Scientist: The target is glucosamine 6-phosphate N-acetyltransferase from Harpellales: MRSGELLYDEELLRSELLSIVPPGYKIRPLSIHDYKKGLMECLESLTVIGNVTEQMFVERFLKMKSKGSYYVTVVVDEVKDKIVATGTLFNEFKFVRSCGTVGHIEDIAVHKDYQGKKLGAIIINNLKNIAIKIQCYKITLNCNNDNIRFYEKCGFSLKDNQMTLYLNGTQKL

The starting minibinder is: DDFIERFLDVFGAYDEETLAAMTPEELDKALRFHITVQFPGSPLAADNLARLDAGEDEEDIVERIAEKKEEWMEEQRRQ

Backbone model:
């Protein structure tokens, strides 16, 4: 796969220490070609996807790539050539902590038919490795109460509360 | 039984089938990876990586981490 087709440099995902996925699976950066490999199906278990076309996907991919700081990572079932897990690390630049940076974990999803294989933990641990390499001073995320224990096993601690304000009313198409 | 189960309990990574199929070299690298990403920048990580470099048994490493993990988690809560 050509490097120009990946969202970020695959070298950031590579560990000098081994990160092992189950046999028959591969972990890699998101590819510009991944719309047809079931990315939207994988994300359906997480939230409302809406009507995302391939053109919308490609435009968003190119925007993320151009801006940088987005590390969308996928696990692929190599036999079926299908995305079965995904997760995002977003790198936030700050002035505080001596111009430090904070990693944000977002949009962790495991395809409904592939749960029980620890793919969520695999994605998260590889995003943590990226965050270490780009020198984030912390990683943060938000989760449902049902997922607190899962993230605690991944090494996160419960801290603070999320505050949300939705900025739009009814959207008409 | 004991080591695989303990590894899974401490790190929460891989399933039993995957972990059981690892060569000793793969297991060493997996253990080092997970110590690094679970306890980043901590004395717990540094000490146990040094013990692995010195040839200490991996079962003893995992057990030592298990004993100290709750203390490390509490420290994380304090900042």
């Amino acid at each position: 796969m050509r490097s120009g087709e990946l969202l970020y440099d695959e070298e950031l995902l590579r560990s000098e220490l081994l990160s092992i996925v189950p046999p028959g699976y591969k972990i890699r950066p998101l590819s510009i070609h991944d719309y047809k490999k079931g990315l939207m199906e994988c994300l359906e278990s997480l939230t409302v996807i809406g009507n995302v076309t391939e053109q919308m996907f490609v435009e968003r991919f190119l925007k993320m790539k151009s801006k940088g700081s987005y590390y969308v990572t996928v696990v692929v079932d190599e036999v079926k050539d299908k995305i079965v897990a995904t997760g995002t690390l977003f790198n936030e630049f700050k002035f505080v902590r001596s111009c430090g940076t904070v990693g944000h974990i977002e949009d962790i999803a495991v395809h409904k038919d592939y749960q029980g294989k620890k793919l969520g933990a695999i994605i998260i641990n590889n995003l943590k490795n990226i965050a270490i390499k780009i020198q984030c001073y912390k990683i943060t995320l938000n989760c449902n109460n049902d997922n607190i224990r899962f993230y605690e096993k991944c090494g996160f601690s419960l801290k603070d509360n999320q505050m949300t304000l939705y900025l739009n009313g009814t959207q008409k198409l | 039984d004991d080591f695989i189960e303990r590894f899974l309990d401490v790190f929460g990574a891989y399933d039993e089938e995957t972990l059981a199929a690892m060569t000793p070299e793969e297991l060493d690298k997996a253990l080092r990876f997970h110590i690094t990403v679970q306890f980043p920048g901590s004395p717990l990580a540094a000490d146990n990586l040094a013990r692995l470099d010195a040839g200490e048994d991996e079962e003893d490493i995992v057990e030592r981490i298990a004993e100290k993990k709750e203390e490390w988690m509490e420290e994380q809560r304090r900042q």

Colleague: Every structure and outcome here comes from computation, not from measurement.

Scientist: The first round is M22F+E26Q+K29I+Q79R. The binder's loop residue Met22 and helix 3 residue Glu26 rest on target Ile20, its Lys29 meets target Leu18, and its terminal Gln79 grazes target Lys159. Would these edits strengthen the grip?

Colleague: Yes, predicted binding strengthens, and this becomes the current lead. The new side chains touch little, but binder Tyr14 and Thr18 gain contacts with target Ile122 and Pro22, while helix 3 gives up a few. The binder may settle differently, though no single edit can take the credit.

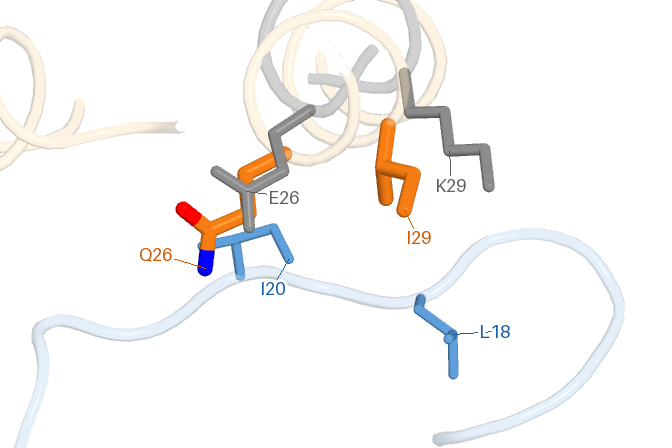
Binder edits K29I+E26Q near target Leu18 and Ile20, with old side chains gray, new ones orange and target residues blue. Throughout, dashed lines are the polar contacts of just the one model drawn; the discussion ignores those that don't recur across predictions.

Scientist: In F33S+Q38L+M73R+R78E, helix 3's Phe33 starts against target Asn125, Asn126 and Asn129, and helix 5's Met73 against target Gly155. Binder Gln38 and Arg78 make only light contact. Is this variant a stronger binder?

Colleague: No, it is predicted to be far weaker, with no reliable bound arrangement. Losing the aromatic ring or putting a charge at 73 could each disrupt packing.

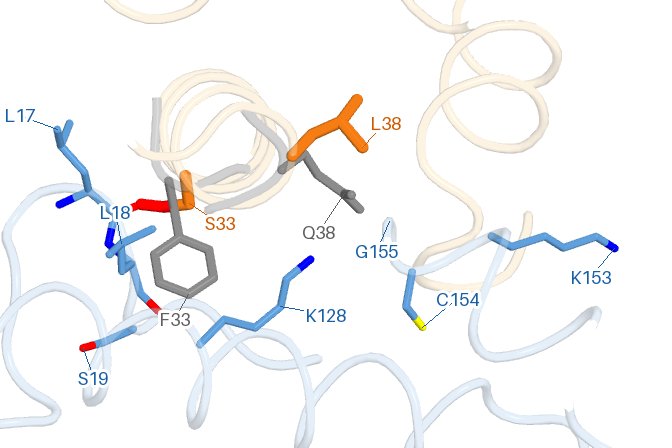
Binder edits F33S+Q38L, with target residues including Leu17, Lys128 and Lys153.

Scientist: R32A+M73L changes helix 3's Arg32, which brushes target Leu17, and Met73, over target Gly155. Is binding lower or higher?

Colleague: Far lower in the prediction, and the binder cannot be placed with confidence. Methionine's flexible, unbranched chain may suit the surface at that glycine, but losing Arg32 could also matter.

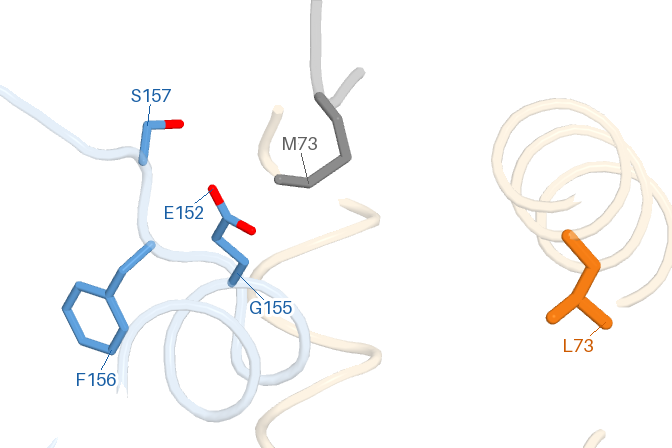
Binder edit M73L, laid onto the earlier design's pose beside target Glu152, Gly155, Phe156 and Ser157.

Scientist: Q38D replaces the helix 3 glutamine that skims target Lys128, Lys153, Cys154 and Gly155. Does it bind more tightly than the current lead?

Colleague: Yes, it is predicted to bind more tightly, and it is kept. Asp38 forms a salt bridge with target Lys128, which likely explains the gain, since a neutral amide cannot pair charges that way. Binder Gln26 and Val37 also gain hydrogen bonds to target Ser19 and Lys128, and binder Ala30 settles against target Ile20.

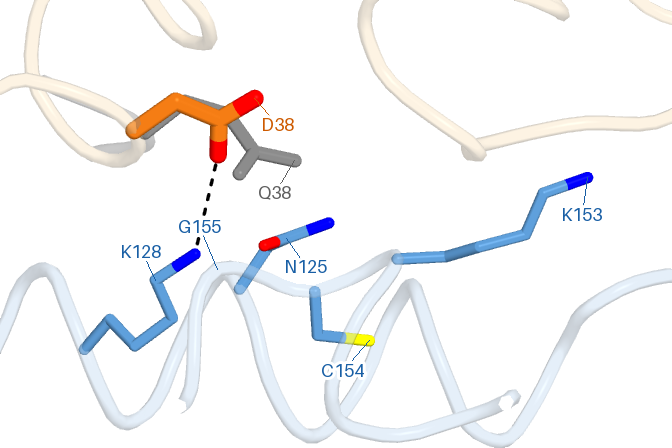
Binder edit Q38D, with target Asn125, Lys128, Lys153, Cys154 and Gly155.

Scientist: Next is Q26N+I29L+Q76D+R78Q. In helix 3, Gln26 bonds to the backbone of target Ser19 and Ile29 leans on target Ile20. In helix 5, Gln76 and Arg78 graze target Lys159. Is the interaction likely to be reinforced?

Colleague: No, it is expected to be badly undermined, and no dependable pose emerges. Even conservative swaps alter reach and shape, so asparagine may fall short or leucine fit poorly. The helix 5 edits could contribute too.

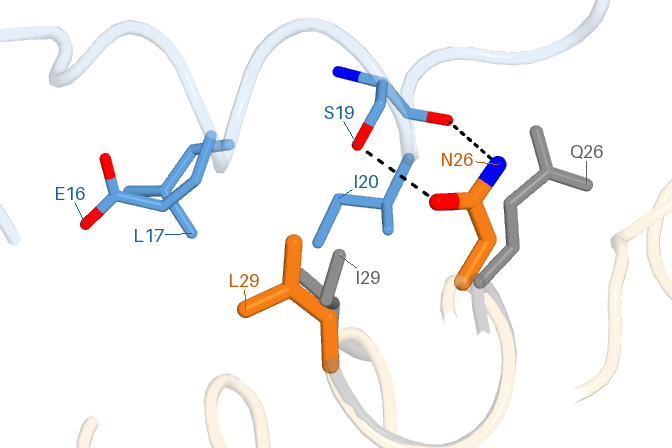
Binder edits I29L+Q26N, with target Glu16, Leu17, Ser19 and Ile20.

Scientist: L8M+A20R+K68G alters residues in helices 1, 2 and 5 that have no stable target contact. Does it sacrifice binding strength?

Colleague: No, predicted strength improves, and all three carry forward. The new residues make no stable contact either, so the contacts don't explain the gain.

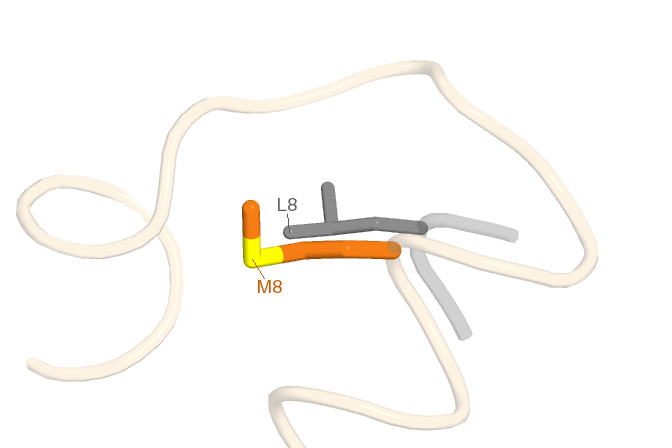
Binder edit L8M, with no target residue close enough to draw.

Scientist: Consider I29K+F33K+M73I+R77T. Binder Ile29 meets target Glu16 and Ile20, and binder Phe33 spans target Leu17, Ile20 and the three asparagines. In helix 5, Met73 covers target Gly155 and Arg77 makes a backbone hydrogen bond to target Lys159. Would this strengthen the grip?

Colleague: No, the modelled grip weakens greatly, leaving the pose uncertain. Two lysines in place of nonpolar residues around target Ile20 are a plausible cause, because burying charge is costly.

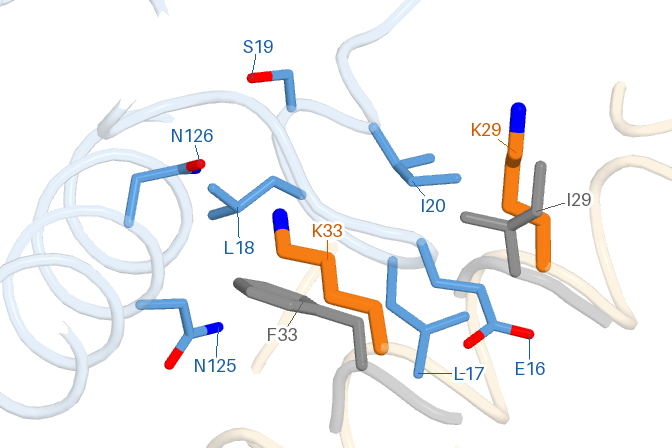
Binder edits F33K+I29K, with target residues including Leu17, Ile20 and Asn125.

Scientist: In A13E+E17M+A30M+V37D, loop residue Ala13 starts by brushing target Ala121 and Asn125, and helix 2's Glu17 grazes target Lys117. In helix 3, Ala30 meets target Ile20, and Val37 nestles among target Asn125, Lys128, Asn129 and Ile132. Is this a stronger binder?

Colleague: No, it is computed to be much weaker, with no trustworthy placement. Aspartate helps at 38, but at the closely packed position 37 it may lose too much contact with water. With four edits, that remains a guess.

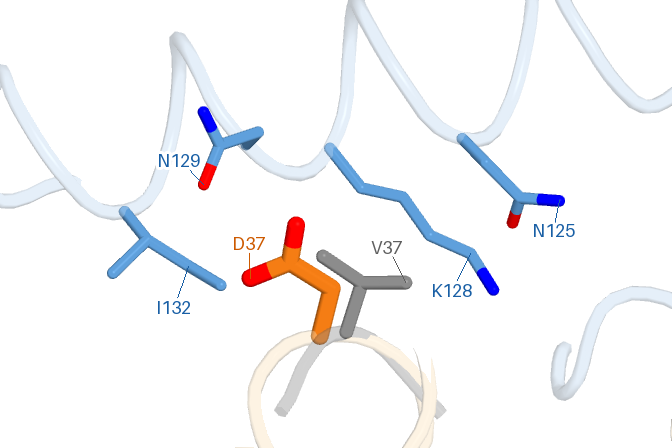
Binder edit V37D, laid onto the earlier design's pose beside target Asn125, Lys128, Asn129 and Ile132.

Scientist: P24E+E63A+W72Y changes one residue in helix 3 and two in helix 5, none in steady contact with the target. Is binding lower or higher?

Colleague: Lower, as predicted, so the edits are dropped. Their side chains still don't engage the target, leaving the contacts no help here. The proline or tryptophan might support the binder's own shape.

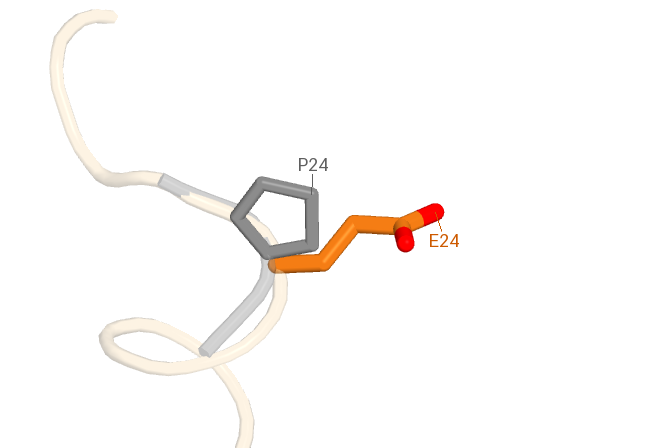
Binder edit P24E, with no target residue within drawing range.

Scientist: A30K+F33Q+R78Y replaces binder Ala30 and Phe33, both against target Ile20, and binder Arg78, which skims target Lys159. Does it bind more tightly?

Colleague: No, far less tightly by prediction, and without a credible pose. Lysine may crowd the space that alanine fits, and glutamine lacks phenylalanine's broad packing face.

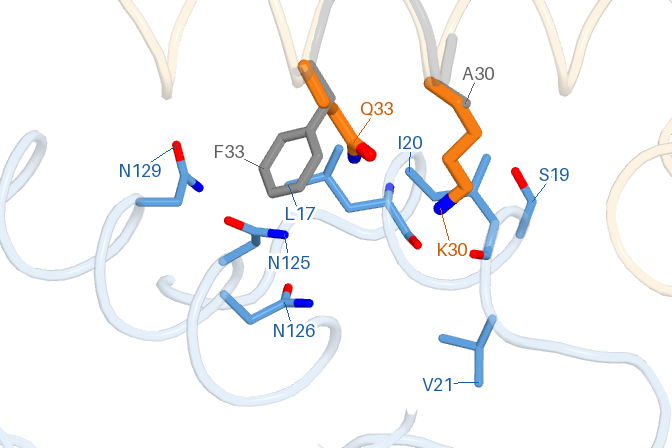
Binder edits F33Q+A30K, laid onto the earlier design's pose near target Leu17, Ile20, Asn125 and Asn129.

Scientist: I29K alone restores the starting lysine where helix 3's isoleucine meets target Glu16 and Ile20. Is the interaction likely to be reinforced?

Colleague: No, it is predicted to be severely undermined. Lys29 only brushes target Leu17, Ser19 and Ile20, and binder Gln26 loses its hydrogen bond to target Ser19. This isolates position 29, and suggests that isoleucine's compact, nonpolar shape steadies this stretch of helix against the target.

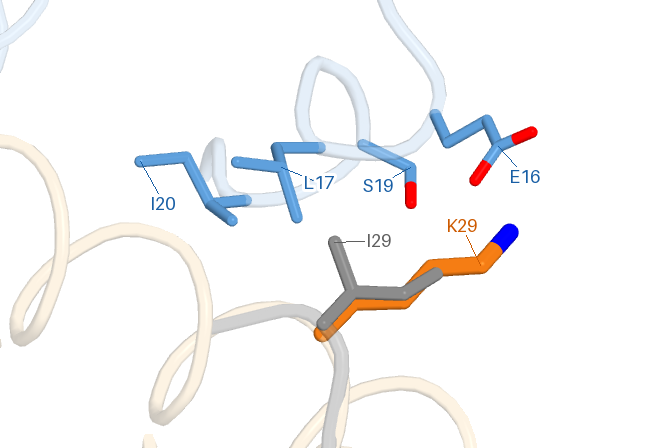
Binder edit I29K, with target Glu16, Leu17, Ser19 and Ile20.

Scientist: V10T changes a helix 1 valine with no lasting target contact. Does it sacrifice strength?

Colleague: No, predicted strength is about preserved, and the current lead stays. The similarly shaped threonine also keeps clear of the target. Binder Phe22 gains contact with target Val21, and binder Gln76 a backbone hydrogen bond to target Lys159, without evident benefit.

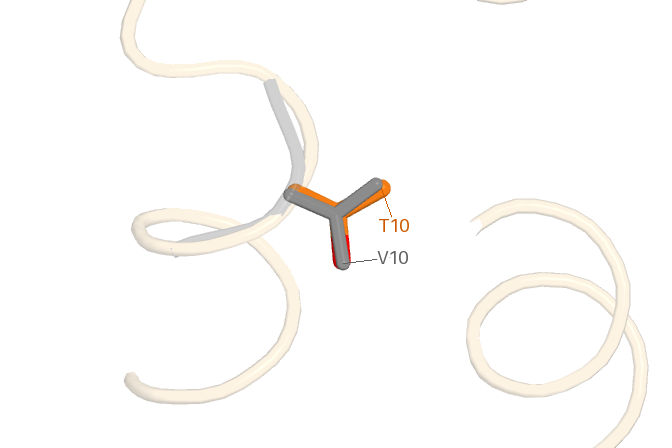
Binder edit V10T, with no target residue near enough to show.

Scientist: E5A+H34L replaces helix 1's Glu5, which has no stable target contact, and helix 3's His34, which lies on target Asn125. Would it strengthen the grip?

Colleague: Yes, modelled binding strengthens, making this the current lead. Ala5 stays off the target, Leu34 only grazes target Asn125, and binder Gln76 gains the backbone bond to target Lys159. That bond also appears with V10T and brings no gain there, so the contacts don't settle the cause.

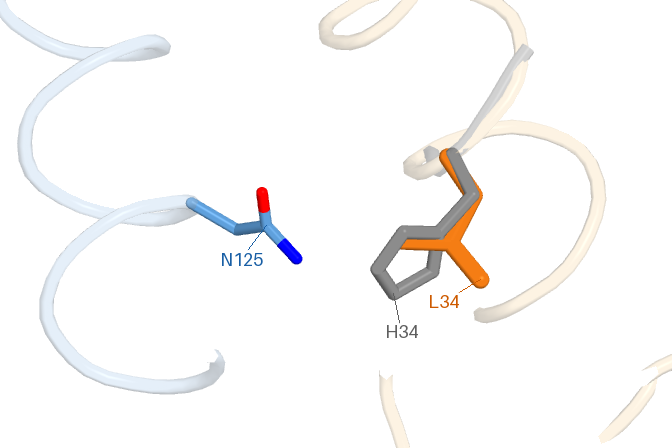
Binder edit H34L beside target Asn125.

Scientist: F11Y+D38H changes helix 1's Phe11, lightly touching target Lys153, and binder Asp38, paired with target Lys128. Is this a stronger binder?

Colleague: No, it is predicted to be far weaker, with no reliable pose. Histidine cannot supply the salt bridge's negative charge, the likeliest reason, though the tyrosine may play a part.

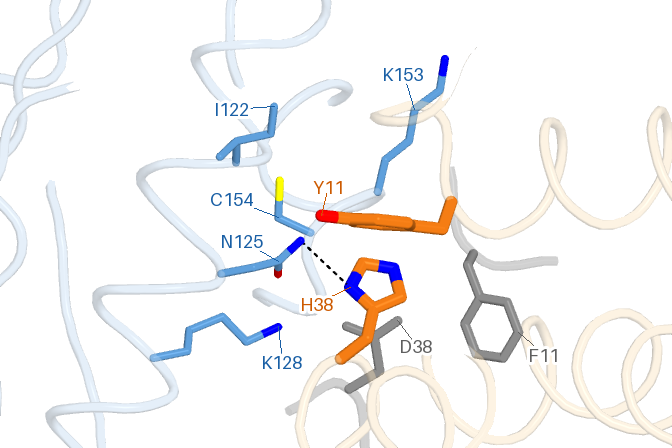
Binder edits D38H+F11Y, with target residues including Asn125, Lys128 and Lys153.

Scientist: A13Y+D38T+P40W also replaces Asp38, along with two loop residues: Ala13, brushing target Lys118, Ala121 and Asn125, and Pro40, resting on target Ile132. Is binding lower or higher?

Colleague: Computed binding is much lower. Tyr13 lies against target Ala121 and Asn125, Trp40 keeps target Ile132, and helix 5 gains contacts. But Thr38 loses the salt bridge, binder Asp15 and Glu17 lose their contacts with target Lys117, and binder Tyr14 leaves target Ile122. Extra packing apparently cannot make up for those losses.

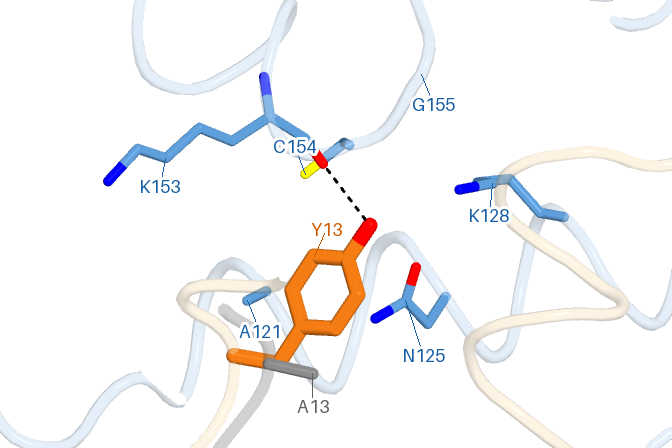
Binder edit A13Y, with target residues including Ala121, Asn125 and Lys128.

Scientist: I65V trims a helix 5 residue with no steady target contact. Does it bind more tightly?

Colleague: No, about as tightly in the prediction, so it isn't kept. Val65 remains off the interface, and binder Tyr14 loses its packing against target Ile20 at no clear cost.

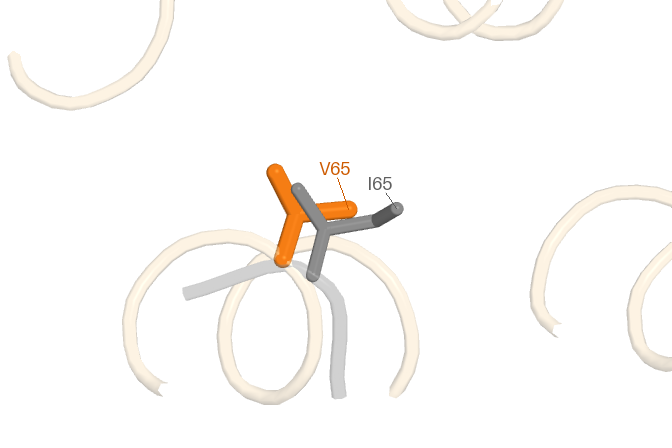
Binder edit I65V, with no target residue close enough to draw.

Scientist: I61V shortens another helix 5 isoleucine without stable target contact. Is the interaction likely to be reinforced?

Colleague: No, it is expected to stay much as is, and the current lead stands. Val61 doesn't engage the target either, and the fold probably tolerates the small trim.

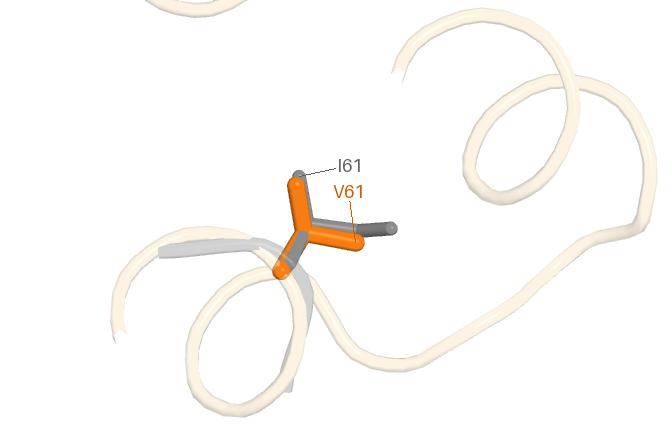
Binder edit I61V, with no target residue in drawing range.

Scientist: Which design is best overall?

Colleague: The one carrying E5A+L8M+A20R+M22F+E26Q+K29I+H34L+Q38D+K68G+Q79R. It is predicted to bind far better than the start, with a confidently modelled interface.

Its sequence is: DDFIARFMDVFGAYDEETLRAFTPEQLDIALRFLITVDFPGSPLAADNLARLDAGEDEEDIVERIAEGKEEWMEEQRRR

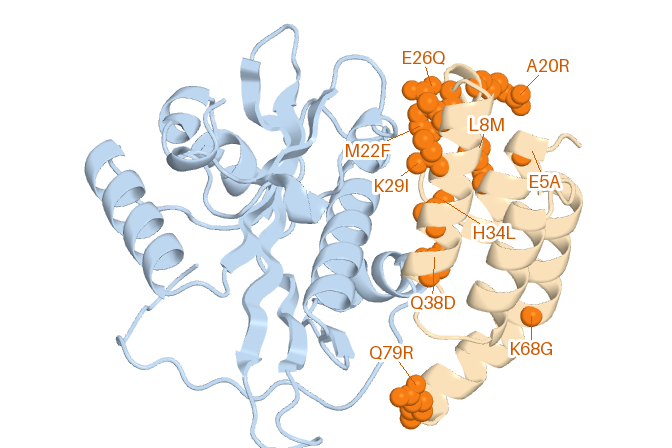
The whole final complex, with the target pale blue, the binder pale orange and side chains that differ from the start as orange spheres.

Scientist: What does this target want from a binder?

Colleague: The predictions favor an interface built on helix 3. Single edits give the firmest support to isoleucine at 29, against target Ile20, and aspartate at 38, paired with target Lys128. Combined edits suggest keeping glutamine at 26 to reach the backbone of target Ser19, a small residue at 30, phenylalanine at 33 across target Leu17, Ile20 and the asparagines, and a compact nonpolar residue at 37.

Around that helix, the modelled binder sets Tyr14 and Phe22 on target Ile20, acidic Asp15 and Glu17 against target Lys117, and Pro40 on target Ile132. Helix 5 adds Met73 over target Gly155 and backbone hydrogen bonds from 76 and 77 to target Lys159.

The predictions argue against lysine at 29. They also disfavor removing the acid at 38, putting charge at 30 or 37, and replacing Phe33 or Met73, although those warnings come from edits made in groups.